Designing a minibinder against DCG85_01220

The target is the putative regulatory protein DCG85_01220 from Eubacteriales, or possibly one domain of it.

Target sequence: MSFLLHIGFNNFVNKDKIISILTPDSAPVKRMIASARESGKIIDATLGRKTKSVIVCENDSIVLAALTPETIAQRAEEMENG

Starting binder, 79 residues: SPTREEELLIAALVGTFYNGFAAGKGDEAVEVVKNVLKSPAASEDLRKGAKIVFSRVKEDVSDDPKMFKAAKEILKVLQ

In silico complex, binder last:
């Protein structure tokens, strides 16, 4: 697949609309999450599991995922190989 | 590679799988998914993309025996 990136369970994102894939551990990222939550821009795709990635999208949405950035990057690489 | 329309269909098949089990209609949902993927209209690229995605779904649901078995059944259609 080259268009939809599977980020776990029943959740997919448009690969072309991803700006960055971040860990949730740094103070700037934590502040970004808090701000996005206050403005209603959080999409929680963790299904209650621990957040391991913060996916920043072009449409101001912040997607929280239970997969590591390394796993998501590996899946994105597999899309390029067909 | 699957077309964008085929990728949307793969995502819809994953949705059918999860929504079916959530509604207590998992067996029916699995048959719908299998029939779409077995259809002569299902391209090789669609089947290849579906195999990748349903392999990931299988791992996502590995702690649910019914869904894990169902994901394996779907993957057998894609061999």
């Amino acid at each position: 697949m080259s268009f939809l990136l599977h980020i776990g369970f029943n959740n997919f994102v448009n690969k072309d609309k991803i700006i960055s894939i971040l860990t949730p551990d740094s103070a700037p990222v934590k502040r970004m999450i808090a701000s996005a939550r206050e403005s209603g821009k959080i999409i929680d795709a963790t299904l209650g599991r621990k957040t391991k990635s913060v996916i920043v999208c072009e449409n101001d949405s912040i997607v929280l995922a239970a997969l590591t950035p390394e796993t998501i990057a590996q899946r994105a690489e597999e899309m390029e190989n067909g | 590679s699957p077309t964008r329309e085929e990728e949307l269909l793969i995502a819809a098949l994953v949705g059918t799988f999860y929504n079916g089990f959530a509604a207590g209609k998992g067996d029916e949902a699995v048959e719908v998914v299998k029939n779409v993927l077995k259809s002569p209209a299902a391209s090789e690229d669609l089947r290849k993309g579906a195999k990748i995605v349903f392999s990931r779904v299988k791992e996502d649901v590995s702690d649910d025996p019914k869904m894990f078995k169902a994901a394996k059944e779907i993957l057998k259609v894609l061999q």

The site spans the target's N-terminal loop (M1, S2, F3), strand residues L4, H6, G8 and F12, loop residues F9, N10, R49, L67 and G82, and helical residues R75, E78 and M79. The binder meets it mainly with helices 1 and 3. All structures and binding outcomes here are computed, and none has been measured. Each mutant is made from and compared with the working design, the best so far. Mutations always refer to the binder.

1. Following K48->T/V53->I, the complex shows improved predicted binding. In helix 3, V53 packs against target M1 and F12, and the longer isoleucine also reaches H6. Position 48 makes no steady contact before or after, so fuller packing at 53 is the likelier cause, though the mutations are not separated. Both enter the working design.

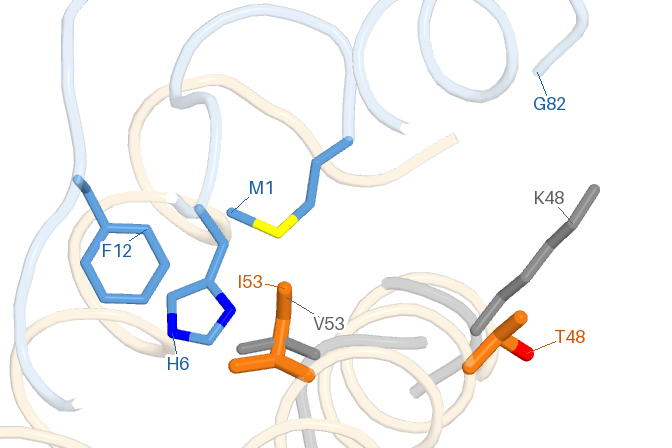
V53->I and K48->T with target M1, H6, F12 and G82; in the close-ups, old side chains are gray, new ones orange and target residues blue. Here and below, any dashes link polar atoms that lie close in one sampled model; the discussion ignores those that don't recur across predictions.

2. For I53->F/D63->E, predicted affinity declines sharply, and no reliable complex is modelled. Phenylalanine may be too bulky for the space I53 fills among target M1, H6 and F12. Glutamate keeps the charge of loop residue D63, but its length could upset the salt bridge to target R49. Neither is kept.

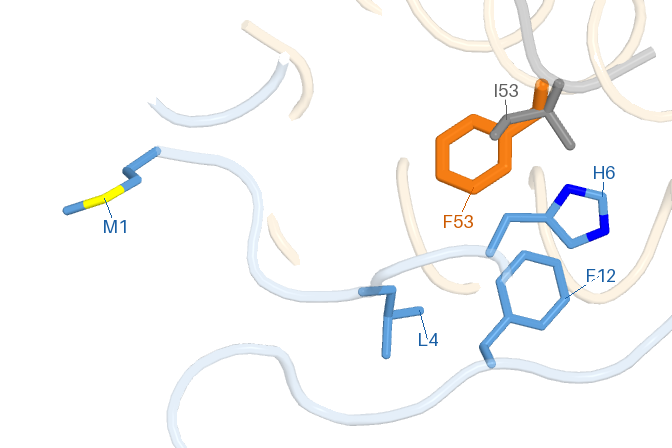
I53->F with target M1, L4, H6 and F12.

3. Taken together, R4->A/D60->K appear in the model to disfavor binding strongly, leaving the binder without a convincing placement. Alanine removes most of the helix 1 side chain that rests on target F3. In helix 3, D60 accepts a hydrogen bond from the backbone of target F9, which a lysine side chain cannot do. Either loss could matter.

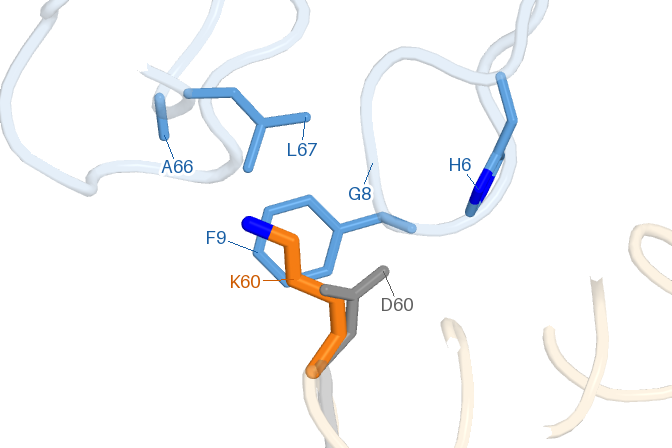
D60->K, overlaid on the earlier design's pose, with target H6, G8, F9, A66 and L67.

4. After R4->I/V14->Y, predicted affinity is much lower, and the pose is uncertain. V14, in helix 1, sits against target N10 and F12, where a tyrosine ring may not fit comfortably. R4 and its contact with target F3 are altered too, so the cause remains open.

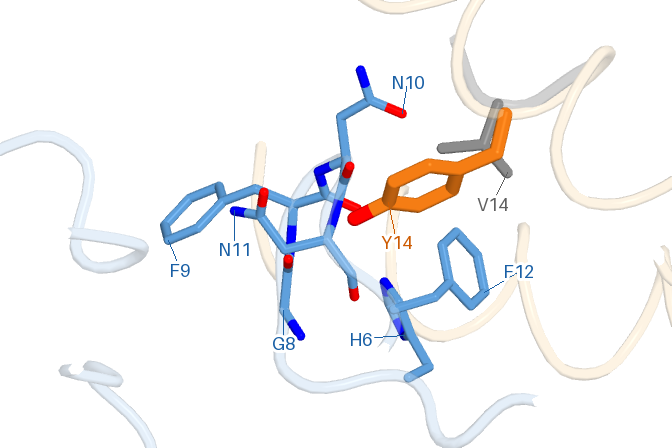
V14->Y, overlaid on the earlier design's pose, with target H6, G8, F9, N10, N11 and F12.

5. Following R56->Q, modelled binding improves greatly. This helix 3 arginine forms a salt bridge with target E78 but also lies near the like charge of R75. Neutral glutamine hydrogen-bonds to target H6 and E78 and has a backbone hydrogen bond with R75. Binder I52 gains packing on target E78 and M79, and I53 on M79, although some contacts with M1 and S2 go. Relief from repulsion, together with the new bonds, plausibly outweighs the lost salt bridge. Q56 joins the working design.

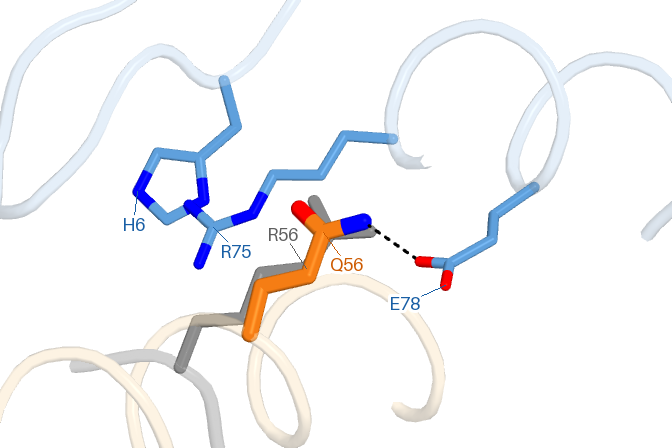
R56->Q with target H6, R75 and E78.

6. For L8->F/D60->K, computed affinity falls steeply, with no dependable pose. L8, in helix 1, packs on target F3, and a ring may crowd that contact. D60 now also forms a salt bridge with target R75, so lysine would replace attraction with repulsion, besides giving up the bond to F9.

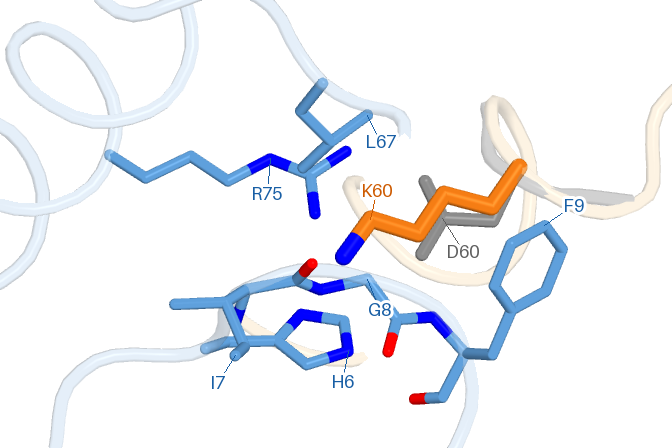
D60->K, overlaid on the earlier design's pose, with target H6, I7, G8, F9, L67 and R75.

7. On its own, D60->W is predicted to disfavor binding strongly, and no credible complex emerges. This mutant isolates position 60. Aspartate fits against target G8 and F9, bonds to the F9 backbone and pairs with R75. Like lysine, tryptophan is larger and lacks the carboxylate, which suggests that this spot needs a small acidic group.

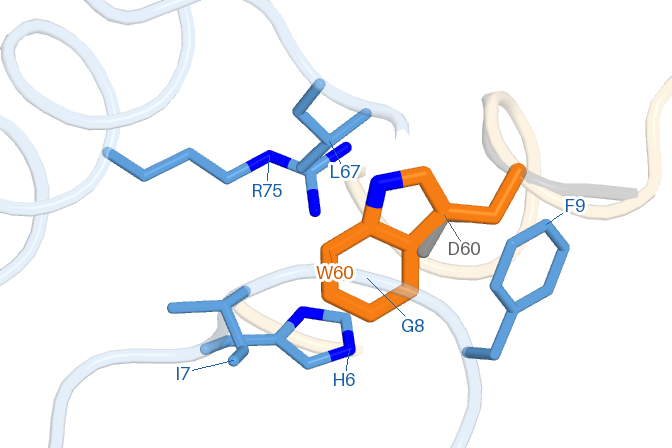
D60->W, overlaid on the earlier design's pose, with target H6, I7, G8, F9, L67 and R75.

8. After R4->F/I53->L, the expected affinity is lower. F4 still packs on target F3, but binder L8 no longer does. In the working design I53 touches target F12 and M79, whereas leucine touches M1, H6 and F12. Binder E7 and I10 also gain contacts at the target's N-terminus. The lost packing on F3 and M79 may matter, but the contacts give no clear explanation.

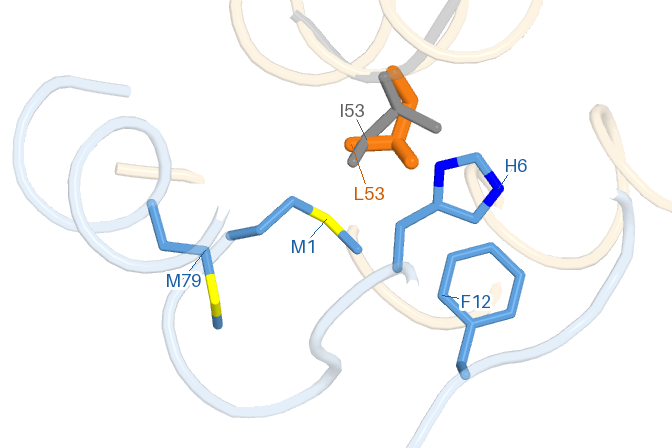
I53->L with target M1, H6, F12 and M79.

9. Following L8->I/A11->G, the complex shows impaired binding in the model. Isoleucine keeps the contact with target F3. In helix 1, A11 packs its methyl group on target F12, while glycine only grazes N10 and F12. Glycine also tends to destabilize helices, making it the likelier culprit of the two.

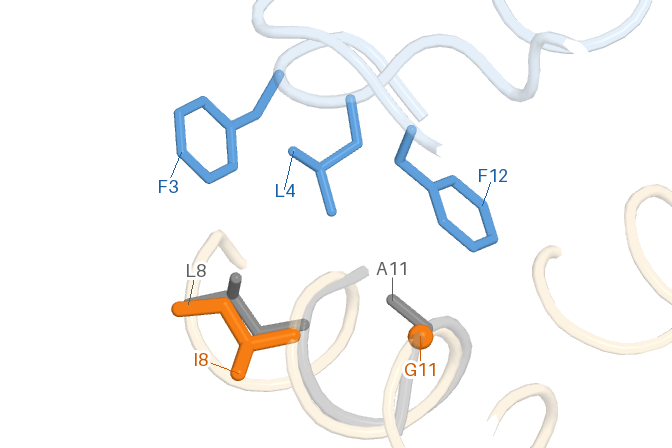
L8->I and A11->G with target F3, L4 and F12.

10. For Y18->F/Q56->H, predicted affinity improves. In helix 1, F18 packs on target F9 and N10 as tyrosine does, so the hydroxyl seems dispensable. H56 preserves the hydrogen bonds of glutamine and adds ring packing on target H6 and M79. Binder P2 and E7 regain contact with target M1. The extra packing at 56 is an attractive explanation, but the credit cannot be divided. Both mutations enter the working design.

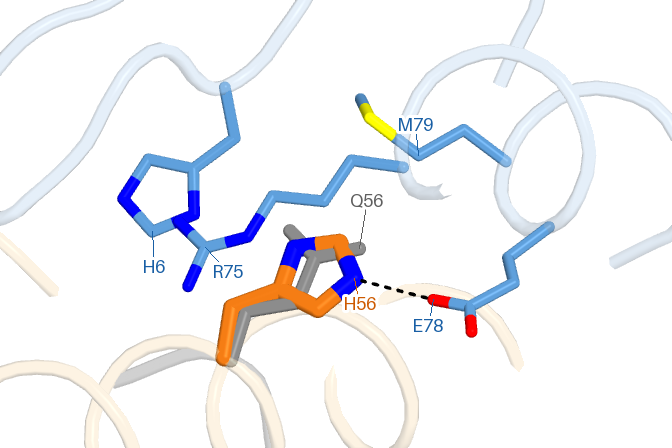
Q56->H with target H6, R75, E78 and M79.

11. Together, R4->Y/E7->M appear to disfavor binding heavily in the prediction. In helix 1, E7 hydrogen-bonds to the backbone of target S2, F3 and L4, as a carboxylate facing exposed amide groups can. Methionine packs on target L4 and M79 but makes none of these bonds. Y4 only brushes target M1, and both it and L8 lose F3. The grip on the target's N-terminus seems to loosen.

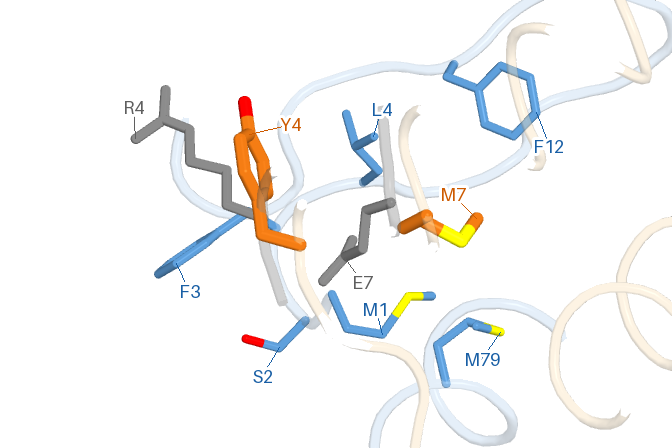
E7->M and R4->Y with target M1, S2, F3, L4, F12 and M79.

12. After R4->G, computed affinity is lower. Glycine scarcely contacts target F3, and binder E7 shifts its packing from target L4 to S2. Lost packing or a more flexible helix could be responsible. Position 4 therefore seems to contribute, but since even removing its side chain costs only moderately, the steep declines in earlier pairs may owe more to the partner mutations.

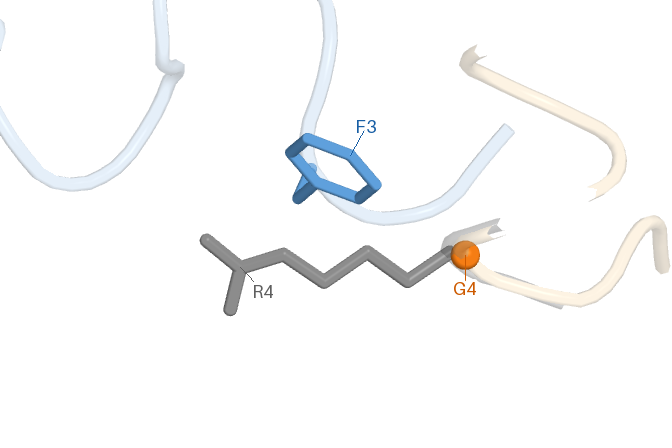
R4->G with target F3.

13. Following I10->M/D63->N, predicted binding is severely impaired, with no trustworthy pose. I10, in helix 1, packs on target M1, and methionine is more flexible and differently shaped. Asparagine keeps the size of D63 but lacks the charge for a salt bridge with target R49. Neither effect is isolated.

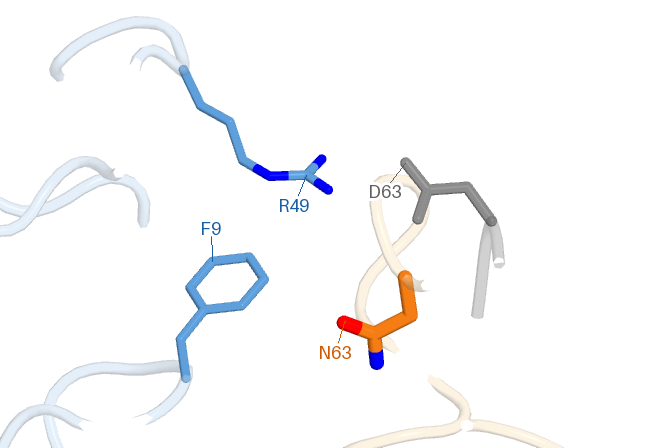
D63->N, overlaid on the earlier design's pose, with target F9 and R49.

14. For H56->N, modelled affinity drops sharply, and the binder finds no clear placement. Asparagine is neutral and polar like glutamine, so avoiding a positive charge is apparently not enough. It may be too short to bridge target H6 and E78 as glutamine and histidine do.

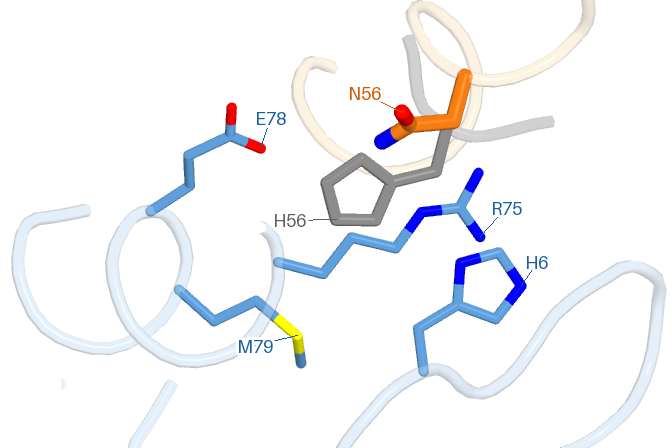
H56->N, overlaid on the earlier design's pose, with target H6, R75, E78 and M79.

15. Taken alone, N19->H is predicted to be roughly binding-neutral. Both side chains only skim target N10 from helix 1, consistent with a position at the rim of the interface. The working design keeps N19.

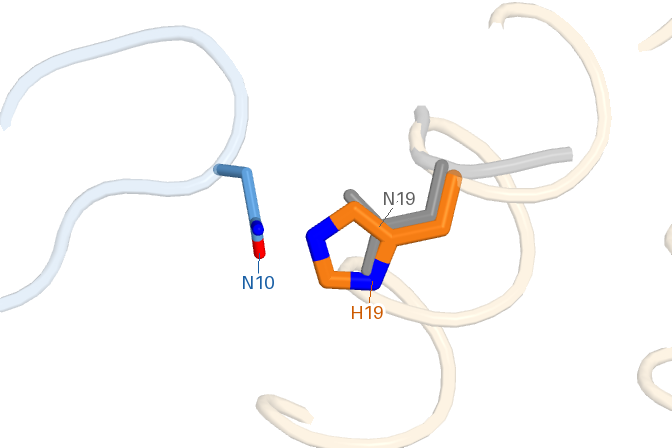
N19->H with target N10.

16. After R4->V/V14->Y, predicted affinity is far lower. V4 retains contact with target F3, and Y14 adds H6 and F9 to its neighbors N10 and F12. However, the backbone hydrogen bonds between binder G15 and target N10, and between binder H56 and target R75, disappear. The ring may pry the surfaces apart, which would also fit mutant 4, although position 4 changes in both.

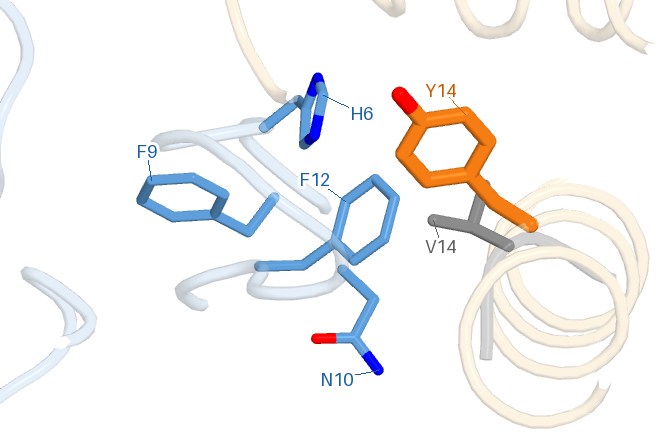
V14->Y with target H6, F9, N10 and F12.

The best design is mutant 10, which differs from the start by Y18->F/K48->T/V53->I/R56->H. Its interface is modelled with confidence, and it is predicted to bind far better than the starting binder.

Final sequence: SPTREEELLIAALVGTFFNGFAAGKGDEAVEVVKNVLKSPAASEDLRTGAKIIFSHVKEDVSDDPKMFKAAKEILKVLQ

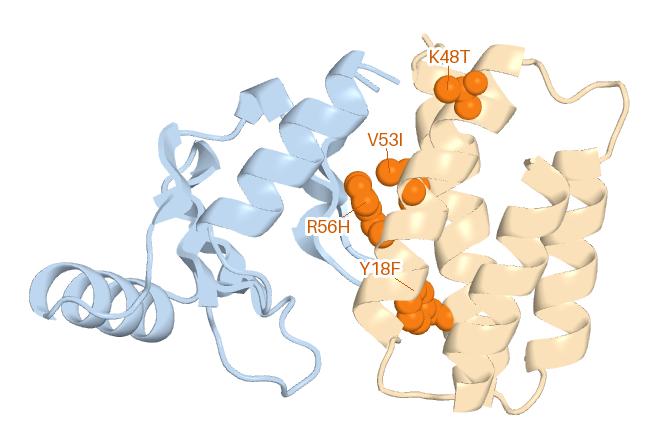
The final complex, with the target pale blue, the binder pale orange and side chains that differ from the start as orange spheres.

For this target, the predictions favor precisely placed polar groups around closely fitted hydrophobic ones. The clearest evidence is in helix 3. Position 56 favors histidine or glutamine, with the reach to bond to target H6 and E78, over arginine or asparagine. Position 60 favors aspartate, facing the target F9 backbone and R75. Paired mutants more tentatively support E7 against the target's N-terminal backbone and D63 opposite R49.

For packing, the predictions favor isoleucine at 53, among target M1, H6, F12 and M79, and compact A11 and V14 against F12. The best design also sets R4 and L8 on target F3, I10 on M1, and F18 on F9 and N10. The models advise against positive charge near target R75, glycine at 4 and probably 11, and large rings at 60 and probably 14 and 53, especially where added bulk costs a backbone hydrogen bond.